Substitutions in a minibinder against a ROK family protein

A serine at the start of a short helix, just past a strand and a pair of glycines, stood out in this largely hydrophobic site on a ROK family protein from Carnobacterium iners. All structures and effects described here were predicted by computation, and none was checked by experiment.

Target sequence: MTTKEVFEQYFKGVEGYQAIIEEIADNLAQGIYAVGSLVDPHKIVFGGSVIVHNPFLLTSIKEKLNHYLIEEQETLLERLFISQLAQDNGILGAGLSVFK

Starting binder, 77 residues: SNYIYFNFEAFADYARAWIELKAIIEEEDGDSEEARERRAELFLAFLRRYSEREEAGEEIDDEVFDEIMDEVLAESQ

Folding the sequences together gives this model.
Amino acid sequence: MTTKEVFEQYFKGVEGYQAIIEEIADNLAQGIYAVGSLVDPHKIVFGGSVIVHNPFLLTSIKEKLNHYLIEEQETLLERLFISQLAQDNGILGAGLSVFK
Amino acid sequence: SNYIYFNFEAFADYARAWIELKAIIEEEDGDSEEARERRAELFLAFLRRYSEREEAGEEIDDEVFDEIMDEVLAESQ
Repeated sequence: MTTKEVFEQYFKGVEGYQAIIEEIADNLAQGIYAVGSLVDPHKIVFGGSVIVHNPFLLTSIKEKLNHYLIEEQETLLERLFISQLAQDNGILGAGLSVFK
Repeated sequence: SNYIYFNFEAFADYARAWIELKAIIEEEDGDSEEARERRAELFLAFLRRYSEREEAGEEIDDEVFDEIMDEVLAESQ
């Protein structure tokens, strides 16, 4: 099941897809928490048309992430951003010094 | 710059990778702080390799996903 397929069903009002989105968001938030704790990045950027047009998804991710953060880590919530341009997906090379 | 970038079209793939790594590491090493740190290292390696495949123009289907996961797990040995 792809992210696009999940959101198509959600917008059609198909029952249960909100719960599916929340489950996926929770698992991703766990991964974000783990990597954020390991790397301590100055920012985390979310790209792609789905989140650009559905910013409530970042709100959901932040809510889930907040369950895992300790008080000293709460500033991570202020360092999560949605990319403003589709080609910001290409920041991976320049912004991924952690990934090299 | 110290960024982490998430391609939201890959959202489901990222969540799947986290779930699989959690299951593998908990089975092998339990749920210790060392195990959680190891899982985070593997997840980060997965994100890097996933991004590299995308930059090379690959479509990430289930087969390529499994290849990336296998590569990441092999490096841990």

The binder's first strand paired with target strand K43 to G47, and binder E9, in the following loop, reached that serine, S49. Two binder helices covered the target helix running from I24 to V39. Each design was made from the best so far, called the template, and compared with it.

Design 1, F11M, was predicted to be beneficial. In the binder's first helix, methionine kept the ring's contacts with target T3, I24, A25 and L28, reached target F7, and gained a hydrogen bond from its backbone to T3. A flexible chain may have fitted this hydrophobic patch more easily. F11M entered the template.

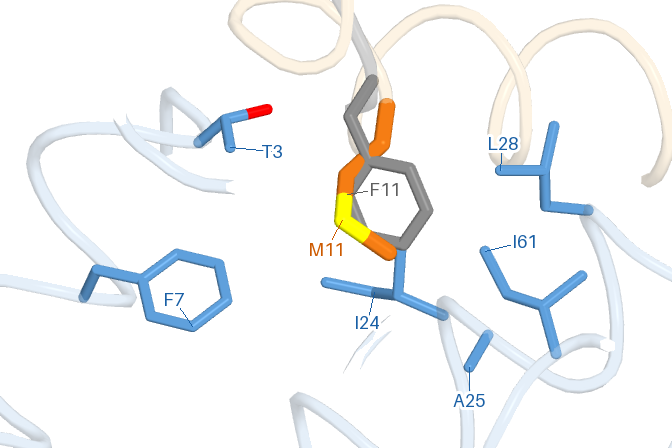
F11M among target T3, F7, I24 and L28, with the old side chain gray, the new one orange and target residues blue. Dashes in these pictures mark polar contacts in a single prediction; the text counts only contacts that most of the models share.

Design 2, Y3K+A10L+A15Y, was expected to hurt. Binder K3 added contact with target V45, L10 made no lasting contact, and Y15 spread across target T3, I24, N27 and L28. However, binder E9 and M11 lost their backbone hydrogen bonds to T3, and M11 left I24. The tyrosine may have crowded its neighbours, though its effect was not isolated. The template was unchanged.

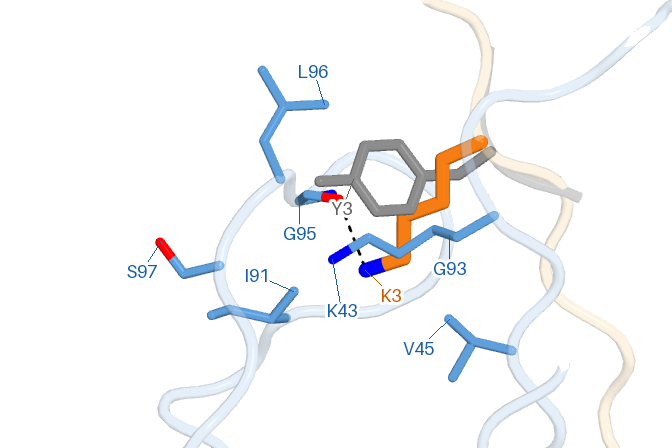
Y3K beside target K43 and V45.

With design 3, I4L, predicted affinity increased. This binder strand residue kept its backbone pairing with target K43 and V45 and its contact with P41, and now also touched target V35 and I44. Moving the branch farther from the backbone probably filled that space better. I4L was carried forward.

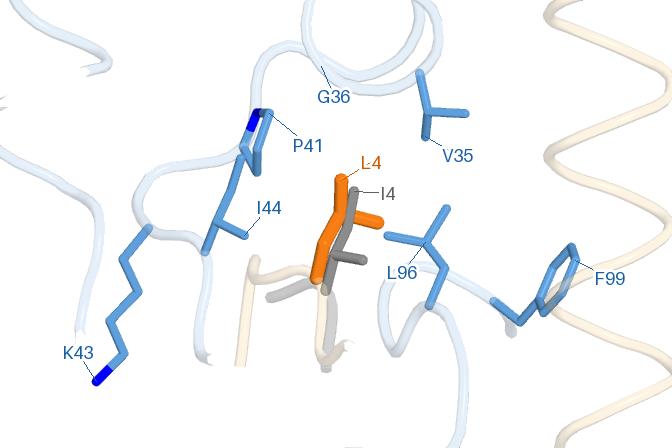
I4L with target V35, P41, K43 and I44.

Design 4, Y3H+E9K, was predicted to be strongly deleterious. Histidine still lay against target K43 but lacked the tyrosine's hydrogen bond to the target L92 backbone. Binder E9 had bonded to target S49 and the backbone of S49 and V50, whereas lysine found no stable partner. Binder positions 9, 11 and 12 also lost their bonds to target T3. Backbone NH groups at a helix start generally favour an acid, so the charge reversal was a plausible contributor. Neither substitution was kept.

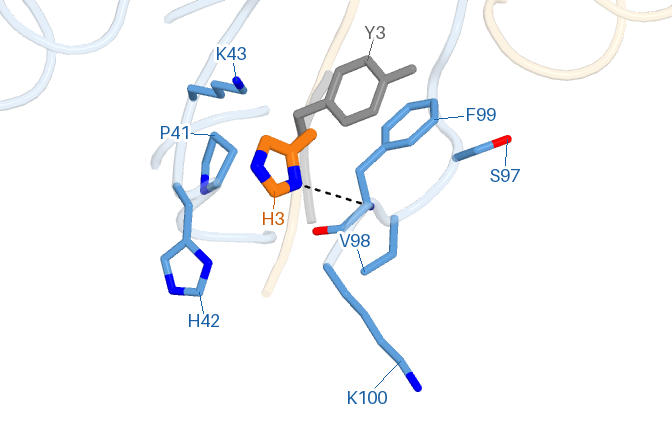
Y3H near target H42, K43 and F99.

Predicted affinity decreased sharply in design 5, Y3I+L4I. Binder I3 could not hydrogen-bond to target L92, and restoring I4 gave up target V35 and I44. New contacts from binder N2 to target V39, P41 and K43 apparently did not compensate. Undoing design 3 probably explained part of the drop, and the template kept Y3 and L4.

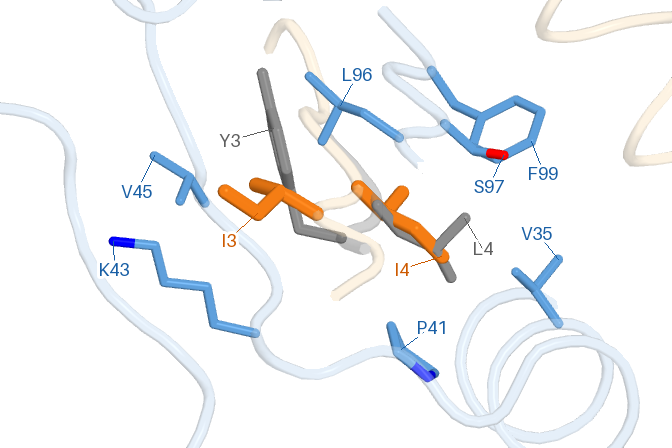
Y3I+L4I with target V35, P41, K43 and V45.

Design 6, E9Q, was expected to hurt badly. The amide still touched target G48 and bonded to the S49 side chain, but the hydrogen bonds to the backbone of S49 and V50 disappeared. Since the two side chains are nearly the same size, this pointed to the carboxylate and its hold on the target helix start. E9 stayed.

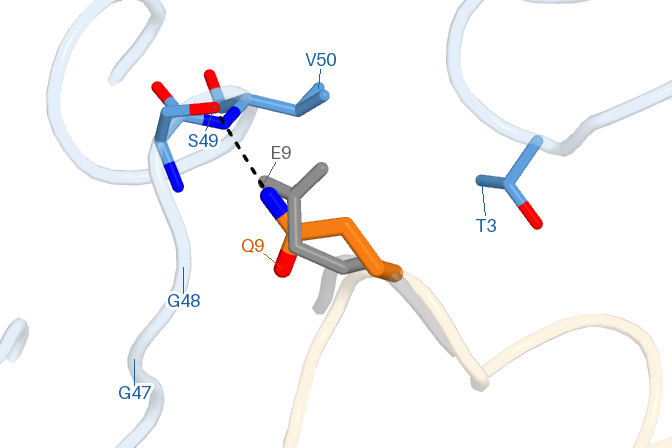
E9Q beside target T3, G48, S49 and V50.

Design 7, Y14F+R48E, was predicted to be deleterious and was dropped. Binder position 14 rested on target L28 with or without its hydroxyl. In the binder's second helix, R48 had lain against target F99, while glutamate only grazed target L96. Losing an arginine–aromatic contact could account for the result, but the substitutions were not separated.

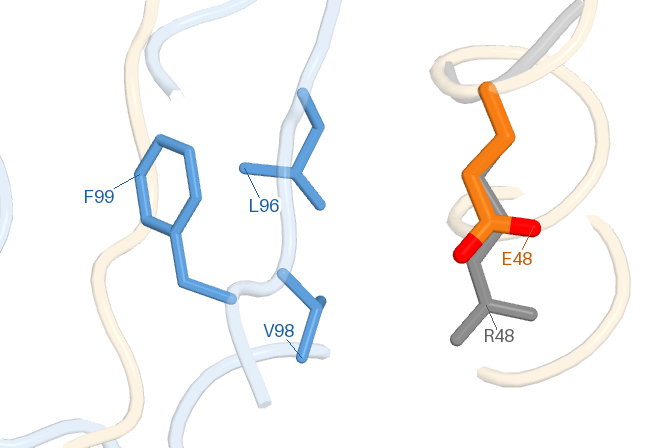
R48E near target L96, V98 and F99.

Design 8, F6L+E41R, was predicted to be neutral. Binder L6 preserved the strand pairing and the contacts with target I32, I44 and F46, and R41 touched target L38 as the glutamate had. Elsewhere, gains such as binder M11 reaching target A25 came with binder L4 leaving target V35. Position 6 seemed able to do without an aromatic ring, at least in this pair. The template stood.

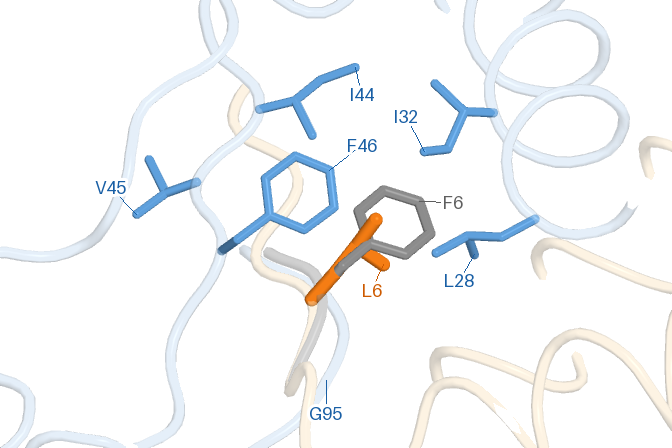
F6L among target I32, I44 and F46.

Design 9, E9D+E55H, was expected to help. Aspartate reproduced the glutamate's contacts, including the bonds to the backbone of target S49 and V50. Binder E55 had only brushed target G90, and H55 made no persistent contact. Binder N2 gained a hydrogen bond to target H42, and L4 reached target V39. A shorter acid might hold the same site at less cost in flexibility, although the pair left the credit uncertain. Both substitutions joined the template.

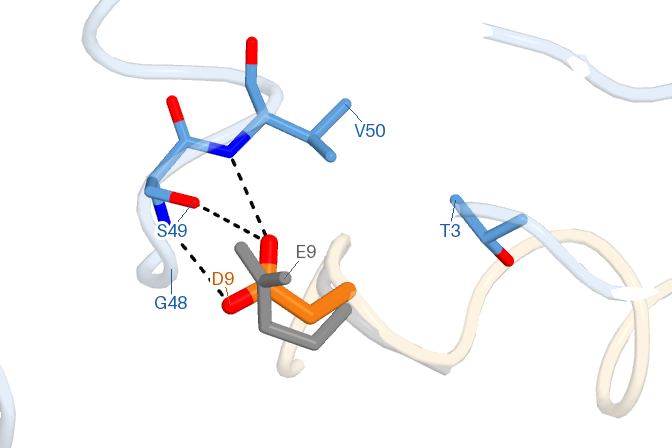
E9D with target T3, G48, S49 and V50.

For design 10, N2V+A12L, predicted affinity decreased. Binder V2 kept its backbone pairing with target H42 but lost the bond to that residue's side chain. Binder L12 added target T2 and I24 to the alanine's contact with T3, while binder L4 lost target V39. As in design 2, extra bulk on the first helix accompanied a setback without being shown to cause it. The pair was set aside.

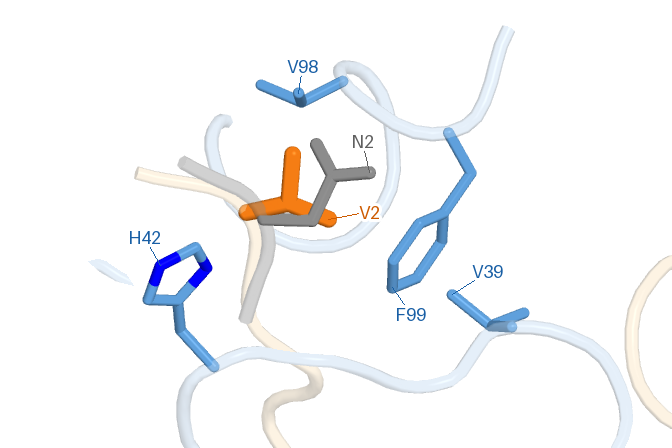
N2V near target V39, H42 and F99.

Design 11, N7E, was predicted to be highly deleterious and was not retained. Both residues, at the end of the binder strand, only skimmed target G47 and G48. Binder N2 lost a bond to target H42, L4 lost target V39, and M11 lost target L57. These scattered changes did not clearly explain so large an effect.

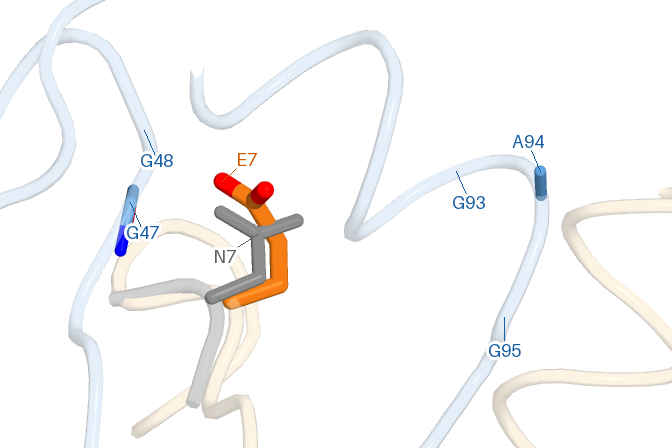
N7E beside target G47 and G48.

A large decrease in predicted affinity followed F6N+F43Y in design 12. Binder Y43 still covered target G31 and V35. Binder N6, however, lost both the packing against target I32, I44 and F46 and the backbone pairing with V45 and G47, and binder D9 lost its bond to the target S49 side chain. A small polar residue in this hydrophobic position probably disrupted the paired strands. Both substitutions were discarded.

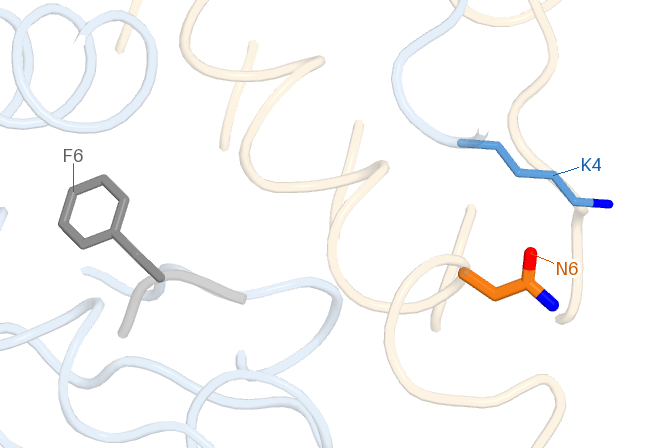
F6N with target K4, the old binder superimposed on the new pose.

Design 13, D9F, was expected to hurt severely. The ring touched target G48 and V50 but could not replace the acid's hydrogen bonds to S49 and V50. Next door, binder F8 gained target F7 and lost L28 and F46. Hydrophobic contact appeared to be a poor replacement for a carboxylate here, and D9 remained.

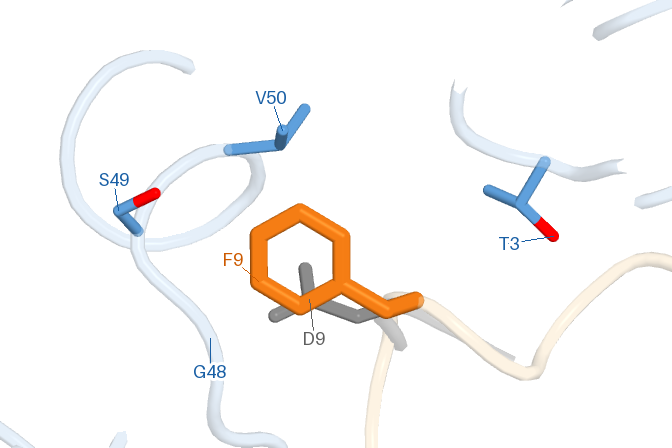
D9F beside target T3, G48, S49 and V50.

Design 14, I19V+E54I, left predicted affinity about the same. The smaller binder V19 still reached target N27, and binder position 54 had no consistent target contact in either form. Neither substitution was carried forward.

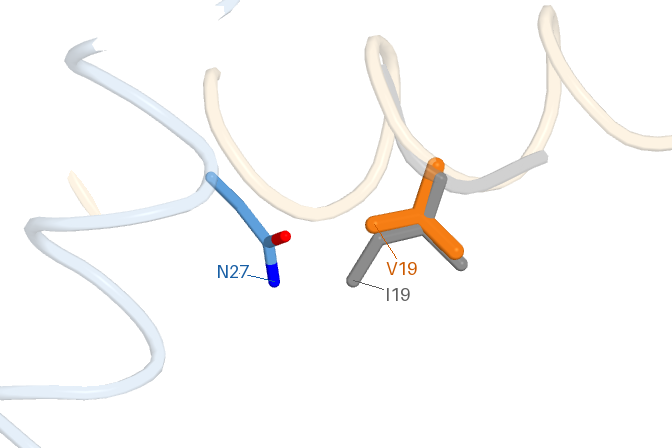
I19V next to target N27.

Design 15, F8S+Y14M+L44Q, was predicted to be strongly deleterious. Binder F8, in the loop, had filled a pocket of target L28, F46, V50, I51, L57 and I61. Serine made hydrogen bonds to nearby target backbone but packed only against I51. Binder M14 scarcely reached target L28, M11 lost target F7, and Q44 stayed on target V35. Emptying the pocket was a likely cost, though all three substitutions could have contributed. The template was retained.

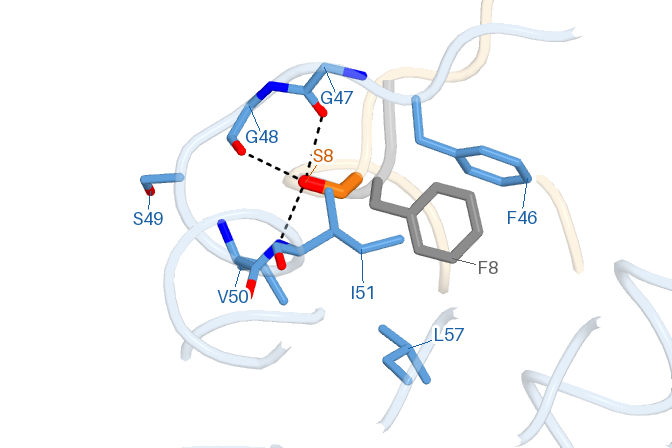
F8S among target F46, G47, G48 and I51.

Design 16, N2S+F8M+H55E, was predicted to be beneficial. Binder M8 kept target L28, F46 and I51 and the backbone bond to G47, while giving up V50, L57 and I61. Binder S2 kept only the backbone pairing with target H42, and the restored E55 again brushed target G90. Binder D9 now packed against target S49 instead of bonding to its side chain. Methionine may have sat more comfortably in the pocket, but the contacts did not explain the gain. All three substitutions were adopted.

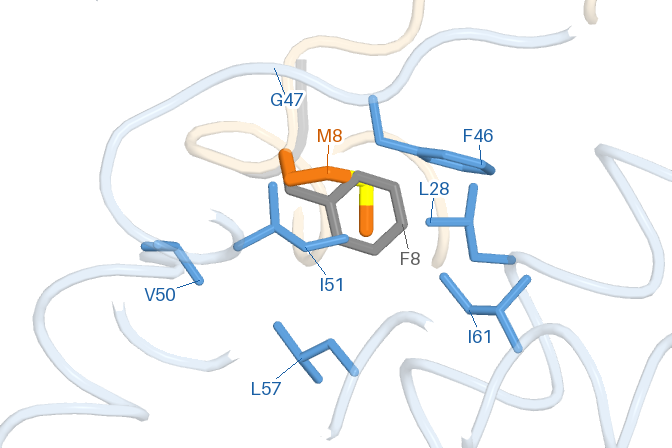
F8M among target L28, F46, I51 and L57.

Design 16 was the best overall, with a confidently modelled interface and a large predicted improvement on the start, from which it differed by N2S+I4L+F8M+E9D+F11M.

Final sequence: SSYLYFNMDAMADYARAWIELKAIIEEEDGDSEEARERRAELFLAFLRRYSEREEAGEEIDDEVFDEIMDEVLAESQ

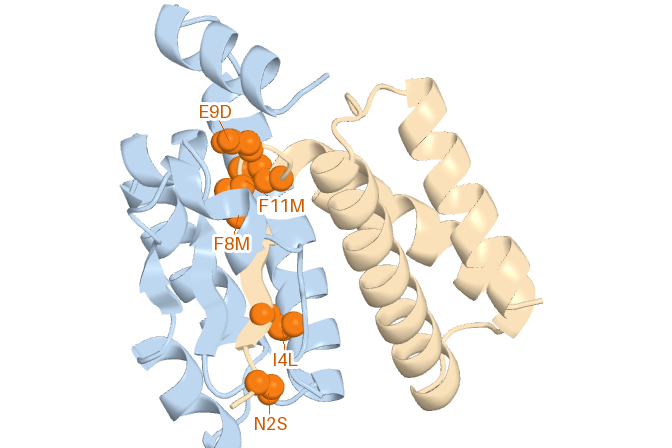
The final complex, with the target pale blue, the binder pale orange and side chains that differ from the start as orange spheres.

The predictions favoured a binder strand paired with target K43 to G47, followed by an acid at binder position 9 to engage the backbone of target S49 and V50. On the binder, they preferred leucine to isoleucine at 4 and methionine to phenylalanine at 11, with sizeable hydrophobic residues at 6 (phenylalanine or leucine) and 8 (methionine or phenylalanine). Binder Y3, Y14, R48 and the alanines at 12 and 15 looked worth keeping, though they were changed only in combinations. Binder Y5 and W18 made broad contacts but were never varied. The predictions argued against an amide, base or aromatic at position 9, glutamate at 7, and probably small polar residues at 6 and 8.